# Fitting a nanobody to a DUF86 domain-containing protein

The surface our nanobody covers is a largely helical face of a DUF86 domain-containing protein from Pseudomonadota, where a hydrophobic patch lies beside a run of acidic side chains. Every structure and every change in binding here is computed rather than measured.

Target sequence: MSTEYRIPDYLEKIRGLCLDIQAFIDGVSLEEFLDDKCIENAVAMSLIAMGEIVTVIHHKHPEFLLEHKHIPWKYMRGMRNIIAHGYFELDFEVIYETANESIPELLTQINELIDKLDK

Starting nanobody: QVQLVESGGGLVQTGDSLRLSCAASGRTSGIQGMGWFRQAPGKERELVAAIRSLSGRTYYADFAKGRFTISRDNAKNMLYLRMSSLKPEDTAVYYCAALGPFSGSFSVEDINYWGQGTQVTVSS

Structure prediction before any mutation:
Amino acid sequence: MSTEYRIPDYLEKIRGLCLDIQAFIDGVSLEEFLDDKCIENAVAMSLIAMGEIVTVIHHKHPEFLLEHKHIPWKYMRGMRNIIAHGYFELDFEVIYETANESIPELLTQINELIDKLDK
Amino acid sequence: QVQLVESGGGLVQTGDSLRLSCAASGRTSGIQGMGWFRQAPGKERELVAAIRSLSGRTYYADFAKGRFTISRDNAKNMLYLRMSSLKPEDTAVYYCAALGPFSGSFSVEDINYWGQGTQVTVSS
């Protein structure tokens, strides 16, 4: 069994995490999110996993990230670092805003990119 | 992809008030927050005030508290800074700024989009 992933495999993982996050907060208001540690942690962990995938792409395929600068790769890695290194000081309003505002746009961008690579 | 255009700067006297405006255009759907920064000659760019897009939560630098008010008009894609009781030390270029997707803070390094700046000069 091969453990080596190609760029489309990494993009599919990012897409899956976007869909998971959308499912976790579907119908969940900011107020409800801030009162639900389980949902908070599910979203936070998904954002960590996403940033780790971007870190792997950065190390193995840095030219790919440079070719697609319209996707916020740097800030996705930055979000992972904020969560991983400052969890107890984390502003969960920012986590919710990322899930509610950033994830839909990223999903659109990832879908477009996956479509381009299938050619 | 986002363009920010400031207006409202100028020369005023100590104690005056001034309102800065910033028009945002382009692909604004991913903006998570907007703010005002300033840079005086020989100093680093610093946060003045900011507002998060979804919550509307506002942030102010200590020097701005009680004197400056940030606000926005979502229908017009406008950001405002009302400055009152202006002092000579408020003299600076004021920049409109916007946070893009996944940005976690209003630090200078996290800002995705900058305006060209508008000069505010406060004479004694």
């Amino acid at each position: 069994m091969s453990t080596e992933y190609r760029i489309p495999d990494y993009l599919e993982k990012i897409r899956g995490l976007c869909l998971d996050i959308q499912a976790f907060i579907d119908g969940v208001s900011l107020e409800e999110f801030l009162d639900d540690k389980c949902i908070e942690n599910a979203v936070a962990m998904s954002l960590i996993a996403m940033g780790e995938i971007v870190t792997v792409i950065h190390h193995k395929h840095p030219e790919f990230l440079l070719e697609h600068k319209h996707i916020p790769w740097k800030y996705m890695r930055g979000m992972r670092n904020i969560i991983a290194h400052g969890y107890f000081e984390l502003d969960f309003e920012v986590i919710y805003e990322t899930a509610n505002e950033s994830i839909p746009e990223l999903l659109t961008q990832i879908n477009e990119l996956i479509d381009k690579l299938d050619k | 992809q986002v363009q920010l255009v400031e207006s409202g700067g100028g020369l005023v006297q100590t104690g005056d008030s001034l309102r800065l405006s910033c028009a945002a255009s382009g692909r604004t759907s991913g903006i998570q927050g907007m703010g005002w920064f300033r840079q005086a000659p020989g100093k680093e760019r610093e946060l003045v005030a900011a507002i998060r897009s979804l919550s509307g939560r506002t942030y102010y630098a200590d020097f701005a508290k009680g004197r400056f008010t940030i606000s926005r008009d979502n229908a017009k894609n406008m950001l405002y800074l009302r400055m009152s009781s202006l002092k000579p030390e408020d003299t600076a270029v004021y920049y409109c700024a916007a946070l893009g997707p996944f940005s976690g803070s209003f630090s200078v390094e996290d800002i995705n989009y900058w305006g060209q700046g508008t000069q505010v000069t406060v004479s004694s």

Numbering runs sequentially along each chain, without an antibody scheme. Replacements are always in the binder, whose binding loops are CDR1, CDR2 and CDR3. We compare each mutant with the parent sequence, meaning the best design so far.

## Arg52→Lys/Asn112→Glu

Problem: If Arg52→Lys/Asn112→Glu is made, would you predict a stronger or weaker binder?

Solution: Weaker, by prediction. In the parent sequence, Arg52 lies against target Val94 and forms a salt bridge with target Glu97, while Asn112 rests on target Tyr75. The mutant cannot be placed reliably, so its contacts offer no explanation. We keep the starting design.

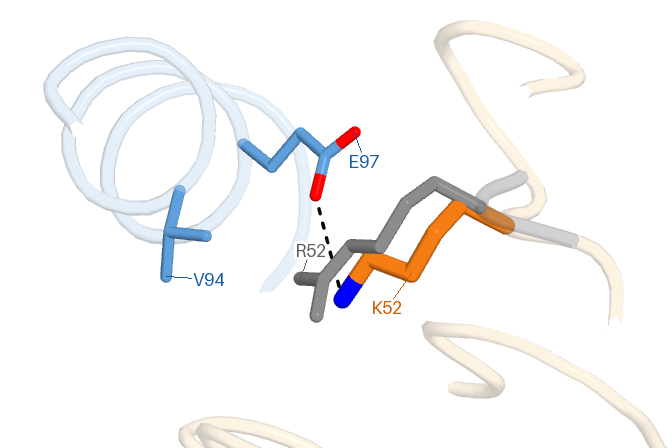
Arg52→Lys beside target Val94 and Glu97, with the old side chain gray, the new one orange and target residues blue. Dashes in these pictures mark polar contacts in a single prediction; the description keeps to bonds found in a majority of the models.

## Gly104→Thr

Problem: What is Gly104→Thr likely to do to binding?

Solution: It is predicted to enhance it. Gly104 in CDR3 only grazes target Met79, Ile82 and Val94, whereas threonine settles against all three. Covering these hydrophobic side chains probably outweighs the loss of binder Ser55's hydrogen bonds to target Glu97. Thr104 joins the parent sequence.

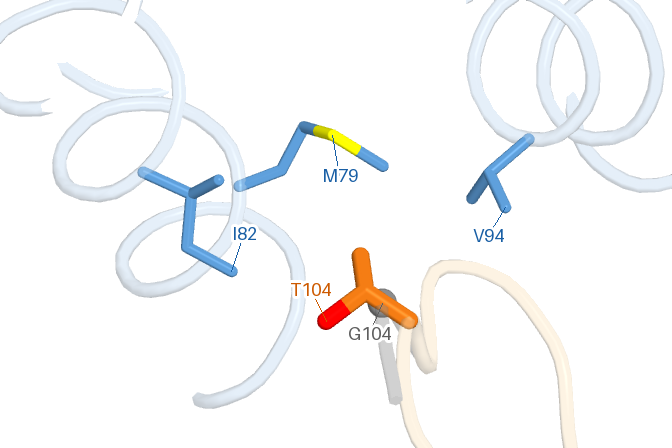
Gly104→Thr with target Met79, Ile82 and Val94.

## Phe102→His/Ser103→Ala/Asn112→Tyr

Problem: Should we expect Phe102→His/Ser103→Ala/Asn112→Tyr to hold the target more tightly?

Solution: Seemingly not; its predicted grip loosens greatly, and no dependable complex emerges. Binder Phe102 normally nestles among target Met50, Pro72, Tyr75, Met76, Ile103 and Leu106, while binder Ser103 and Asn112 touch much less. Polar histidine may suit that greasy pocket poorly, though three simultaneous replacements prevent a firm attribution.

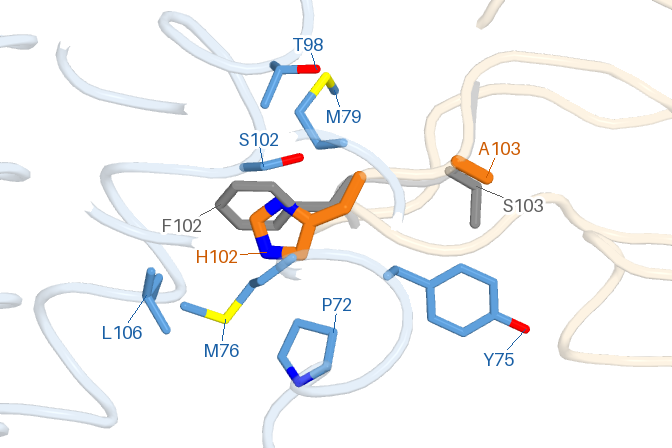
Phe102→His/Ser103→Ala laid onto the parent's pose, near target Tyr75, Met76 and Met79.

## Leu54→Ile/Arg57→Lys/Asn112→Leu

Problem: The claim is that Leu54→Ile/Arg57→Lys/Asn112→Leu is a better predicted binder than the parent sequence. Agree or disagree?

Solution: Disagree; it is predicted to bind worse. Ile54 reaches further, adding target Asn100 and Glu101. However, position 57 switches its salt bridge from target Glu93 to Asp91, and Leu112 loses steady contact with target Tyr75. Either change may outweigh the added packing.

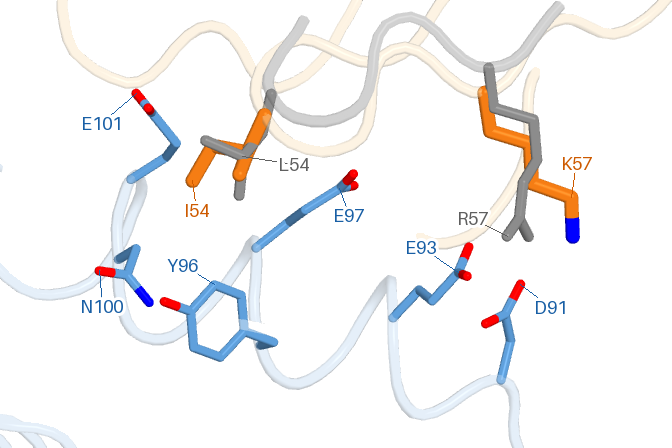
Leu54→Ile/Arg57→Lys with target Asp91, Glu93, Tyr96, Glu97, Asn100 and Glu101.

## Phe102→Ile

Problem: For Phe102→Ile, which way, if any, does predicted binding move?

Solution: Sharply downward: computed binding deteriorates, and the nanobody finds no convincing placement. This time position 102 changes alone. Isoleucine is hydrophobic too, so the pocket around target Tyr75, Met76 and Leu106 apparently needs the size and flat shape of the phenyl ring as well.

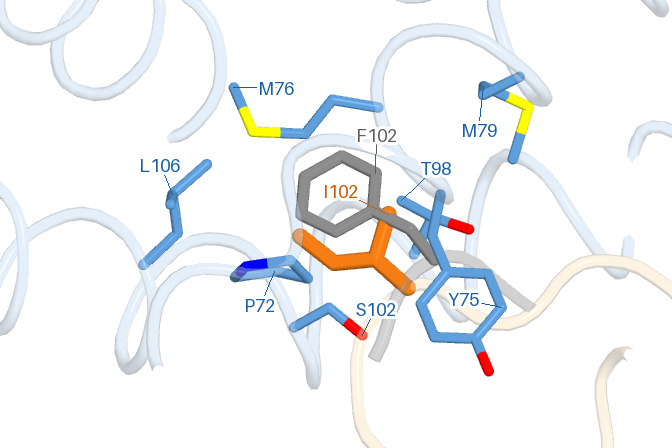
Phe102→Ile amid target Pro72, Tyr75, Met76 and Leu106.

## Ser55→Asn/Phe102→Lys/Asp110→Leu

Problem: With Ser55→Asn/Phe102→Lys/Asp110→Leu, would you expect a stronger or weaker binder?

Solution: Far weaker, by prediction, with a pose too uncertain to read. Beforehand, Ser55 hydrogen-bonds to target Glu93 and Asp110 hardly reaches target Tyr75. The likeliest culprit is Lys102, since burying a charge in the phenylalanine's hydrophobic pocket would be costly.

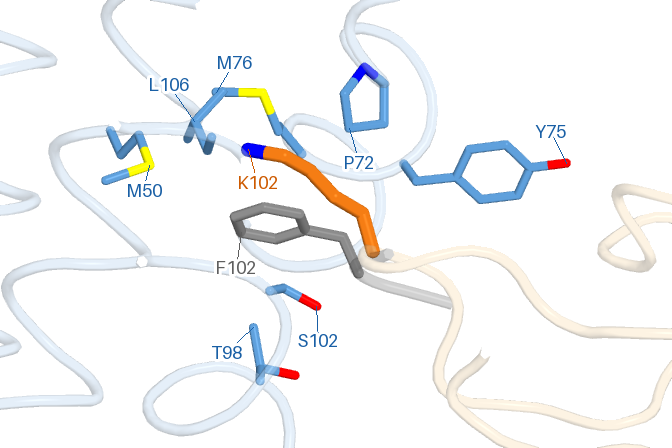
Phe102→Lys laid onto the parent's pose, near target Met50, Tyr75, Met76 and Leu106.

## Ser55→Thr/Pro101→Met

Problem: What is Ser55→Thr/Pro101→Met likely to do to binding?

Solution: It is predicted to enhance it greatly. Pro101 contacts only target Ser102, while the longer, flexible methionine also reaches target Pro72, Glu105 and Leu106. Thr55 keeps serine's hydrogen bond to target Glu93, adds one to Glu97 and leans on both. Elsewhere, binder Arg27 gains a salt bridge to target Glu112. Either replacement may drive the gain, and both enter the parent sequence.

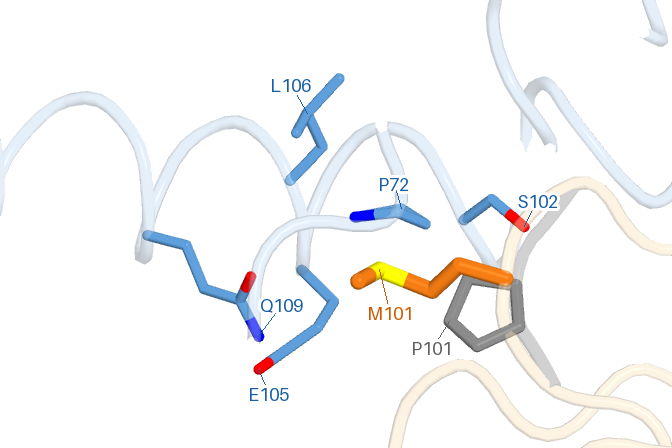
Pro101→Met with target Pro72, Ser102, Glu105, Leu106 and Gln109.

## Thr55→Lys/Phe102→Tyr

Problem: Is Thr55→Lys/Phe102→Tyr expected to hold on more tightly?

Solution: Seemingly not; its modelled grip is far looser, and its placement is unresolved. Tyrosine's hydroxyl may be hard to bury in the phenylalanine's pocket. Lysine, despite its complementary charge, may not reproduce threonine's close fit to target Glu93 and Glu97. We cannot separate these effects.

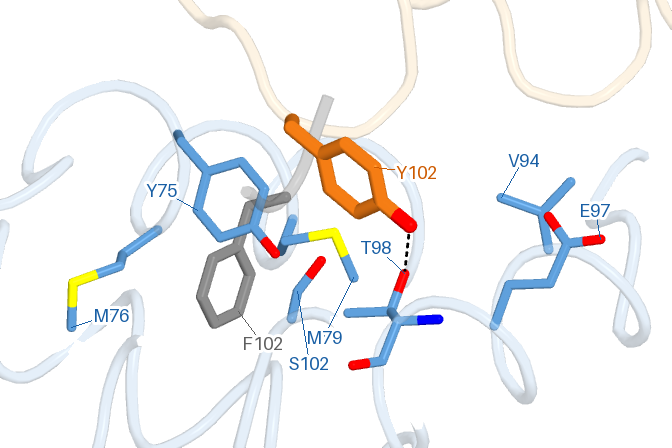
Phe102→Tyr near target Tyr75, Met76, Met79 and Thr98.

## Ile31→Leu

Problem: Suppose someone claims that Ile31→Leu improves predicted binding. Do you agree?

Solution: Disagree; predicted binding is about equal. Both isomers merely brush target Glu101, so this CDR1 side chain probably contributes little. The parent sequence keeps isoleucine.

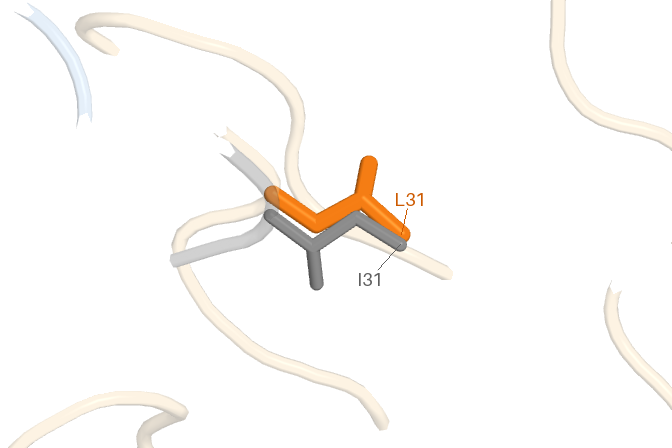
Ile31→Leu, with no target residue close enough to draw.

## Ser29→His/Thr55→Tyr/Met101→Tyr

Problem: For Ser29→His/Thr55→Tyr/Met101→Tyr, what is the direction of any computed change?

Solution: Steeply downward: predicted binding deteriorates. His29 preserves the hydrogen bond to target Glu105, and Tyr101 keeps methionine's partners. Tyr55 spreads onto target Leu30 and Tyr96 but gives up the hydrogen bonds to Glu93 and Glu97. Binder Arg27 also loses target Glu112, and binder Thr104 loses target Ile82, suggesting that bulky rings disturb the wider fit.

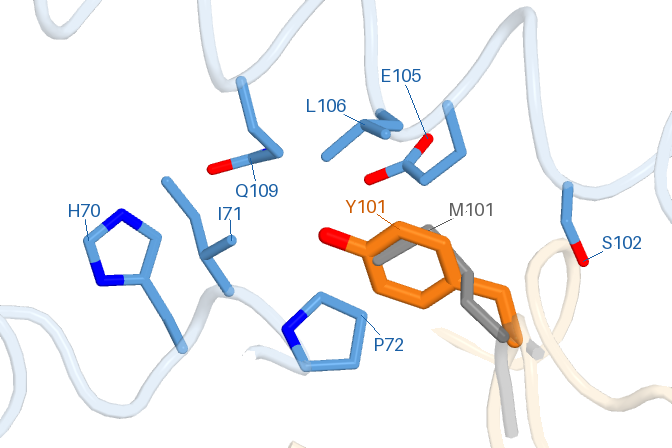
Met101→Tyr near target Pro72, Ser102, Glu105 and Leu106.

## Ile31→Leu/Leu54→Val/Ser105→Thr

Problem: If we make Ile31→Leu/Leu54→Val/Ser105→Thr, is predicted binding stronger or weaker?

Solution: Neither; the prediction is comparable to before. Val54 trades target Tyr96 for Asn100 and adds a backbone hydrogen bond to target Glu97, which loses its salt bridge with binder Arg52. Positions 31 and 105 still make little or no contact. Gains and losses may cancel, and the parent sequence stands.

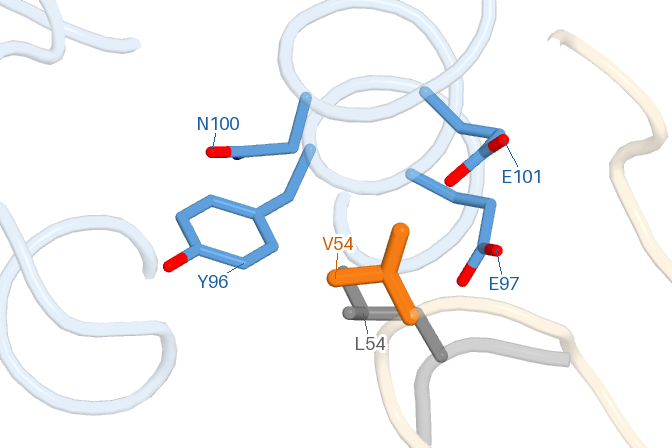
Leu54→Val with target Tyr96, Glu97, Asn100 and Glu101.

## Ile31→Leu/Gln32→Glu

Problem: What is Ile31→Leu/Gln32→Glu likely to do to binding?

Solution: Next to nothing, by prediction. Glutamate, shaped much like glutamine, retains the hydrogen bonds to target Thr98 and Ser102 and adds packing against Thr98. Leu31 stays peripheral. The new charge seems tolerated, but neither replacement is kept.

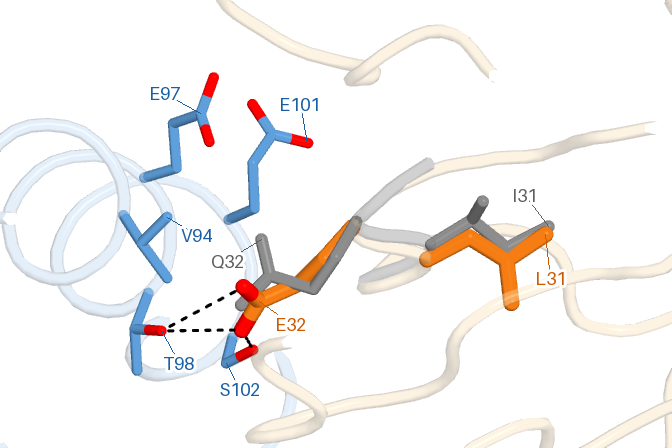
Ile31→Leu/Gln32→Glu with target Thr98, Glu101 and Ser102.

## Ile31→Leu/Gln32→Glu/Asn112→Thr

Problem: Does the modelled Ile31→Leu/Gln32→Glu/Asn112→Thr mutant grip more tightly?

Solution: Seemingly not; its predicted grip stays similar. Positions 31 and 32 behave as in the previous mutant. Thr112 only skims target Tyr75, suggesting that asparagine's closer contact is dispensable here. The parent sequence is unchanged.

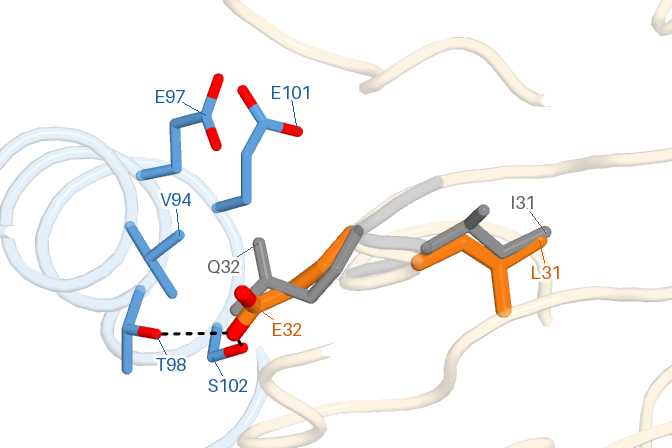
Ile31→Leu/Gln32→Glu in this mutant, with target Thr98, Glu101 and Ser102.

## Thr55→Asn

Problem: The claim is that Thr55→Asn beats the parent sequence in predicted binding. Agree or disagree?

Solution: Disagree; it is computed to bind worse. Asparagine keeps the hydrogen bond to target Glu93 but loses the one to Glu97, along with packing against both. Binder Arg57 also loses its salt bridge to target Asp91. Threonine's compact pairing of hydroxyl and methyl probably fits these glutamates better than an amide does.

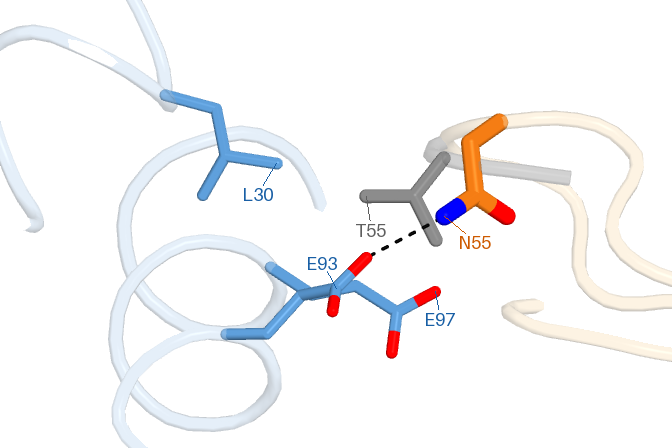
Thr55→Asn with target Leu30, Glu93 and Glu97.

## Gln32→Glu/Leu54→Val/Asn112→Thr

Problem: For Gln32→Glu/Leu54→Val/Asn112→Thr, which way, if any, does predicted binding move?

Solution: Upward: modelled binding improves, and all three replacements enter the parent sequence. Glu32 keeps its hydrogen bonds and presses against target Thr98 and Glu101. Val54 adds target Asn100, while Thr112 eases away from target Tyr75. New backbone hydrogen bonds link binder Gly30 to target Glu101, and binder Ser53 and Val54 to target Glu97.

These gains may outweigh the polar contacts lost by binder Ser29, Arg52 and Thr55. Yet each replacement has already appeared in a neutral mutant, and the contacts do not clearly explain why this combination differs.

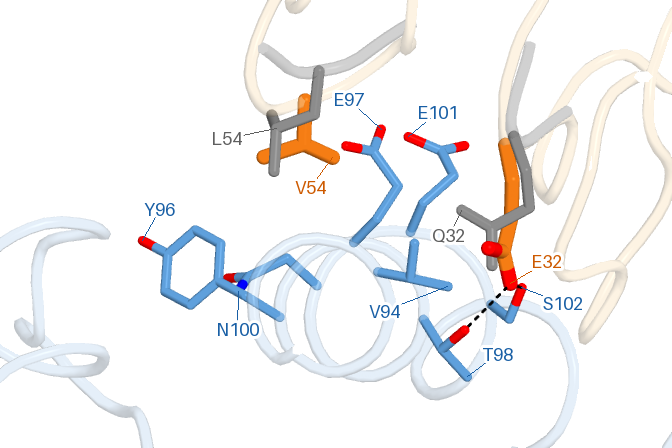
Gln32→Glu/Leu54→Val with target Tyr96, Glu97, Thr98, Asn100 and Glu101.

## Ser29→Leu/Arg57→Asn/Met101→Val

Problem: Would you predict Ser29→Leu/Arg57→Asn/Met101→Val to give a stronger or weaker binder?

Solution: Much weaker, as computed. Leu29 and Val101 keep their predecessors' partners, but Arg57's salt bridges to target Asp91 and Glu93 give way to a hydrogen bond to Glu93. Binder Thr104 also loses target Met79 and Ile82. Removing a positive charge beside the acidic patch plausibly contributes.

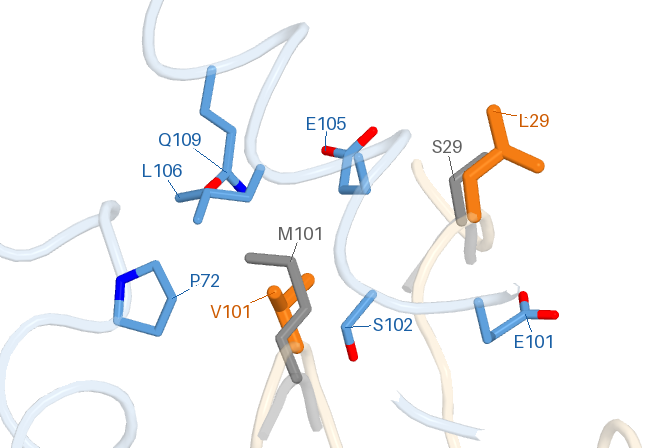
Ser29→Leu/Met101→Val near target Pro72, Ser102 and Glu105.

## Glu32→Tyr/Thr55→Ser/Met101→Gly

Problem: What is Glu32→Tyr/Thr55→Ser/Met101→Gly likely to do to binding?

Solution: It is predicted to diminish it greatly, and the nanobody shifts position. Tyr32 exchanges hydrogen bonds to target Thr98 and Ser102 for one to the backbone of target Glu101. Ser55 loses threonine's hold on target Leu30 and Glu97, and Gly101 scarcely meets the surface methionine covers. Added bulk at one site and lost packing at the others may together unseat the binder.

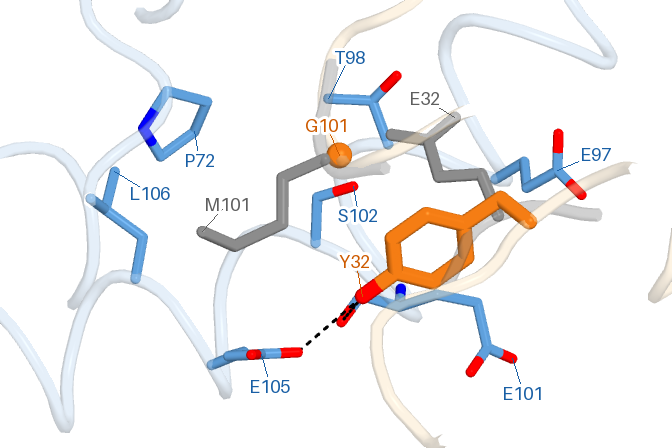
Glu32→Tyr/Met101→Gly near target Pro72, Thr98, Glu101 and Ser102.

## Met101→Tyr/Phe102→Asn

Problem: Should we expect Met101→Tyr/Phe102→Asn to hold the target more tightly?

Solution: Seemingly not; its predicted grip loosens severely, leaving no trustworthy pose. Small, polar asparagine probably cannot fill the phenylalanine's pocket, and tyrosine may fit less well than methionine beside target Pro72.

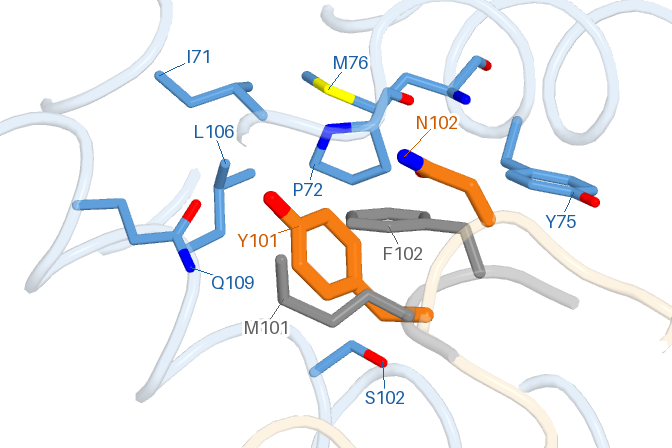
Met101→Tyr/Phe102→Asn laid onto the parent's pose, near target Pro72, Tyr75, Met76 and Leu106.

## What this target wants from a binder

The best design carries Gln32→Glu/Leu54→Val/Ser55→Thr/Pro101→Met/Gly104→Thr/Asn112→Thr. It is predicted to bind far better than the starting nanobody, and its interface is modelled with confidence.

Final nanobody: QVQLVESGGGLVQTGDSLRLSCAASGRTSGIEGMGWFRQAPGKERELVAAIRSVTGRTYYADFAKGRFTISRDNAKNMLYLRMSSLKPEDTAVYYCAALGMFSTSFSVEDITYWGQGTQVTVSS

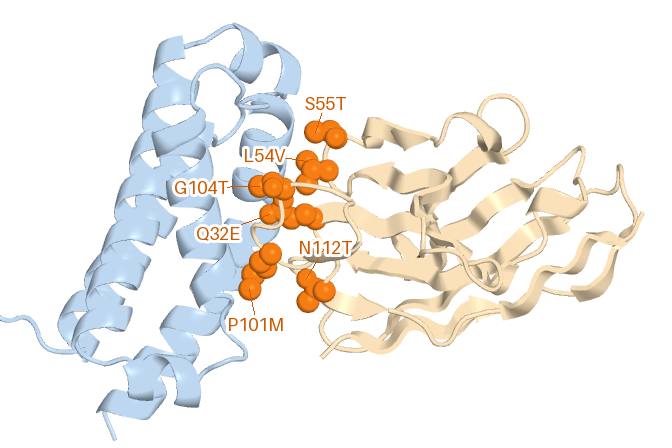
The whole final complex, with the target pale blue, the binder pale orange and side chains that differ from the start as orange spheres.

The predictions favor a CDR3 that fills the hydrophobic patch, anchored by binder Phe102. Every mutant lacking that residue fares far worse, although only isoleucine is tested alone. Nearby, they favor threonine over glycine at 104, covering target Met79, Ile82 and Val94. Flexible methionine appears to suit position 101, though that evidence comes entirely from combined replacements.

Against the acidic patch, the predictions favor compact hydrogen bonding and well-placed positive charge: binder Thr55 beside target Glu97, and binder Arg57 bridging target Asp91 and Glu93. Binder Arg27 pairs with target Glu105 and Glu112, but its importance is untested. Binder Glu32, Val54 and Thr112 are favored as a set, while leucine at 31 offers no evident gain. Above all, the predictions advise against replacing the phenyl ring at 102, and they caution against combinations that crowd or trim positions 55 and 101 or remove the charge at 57.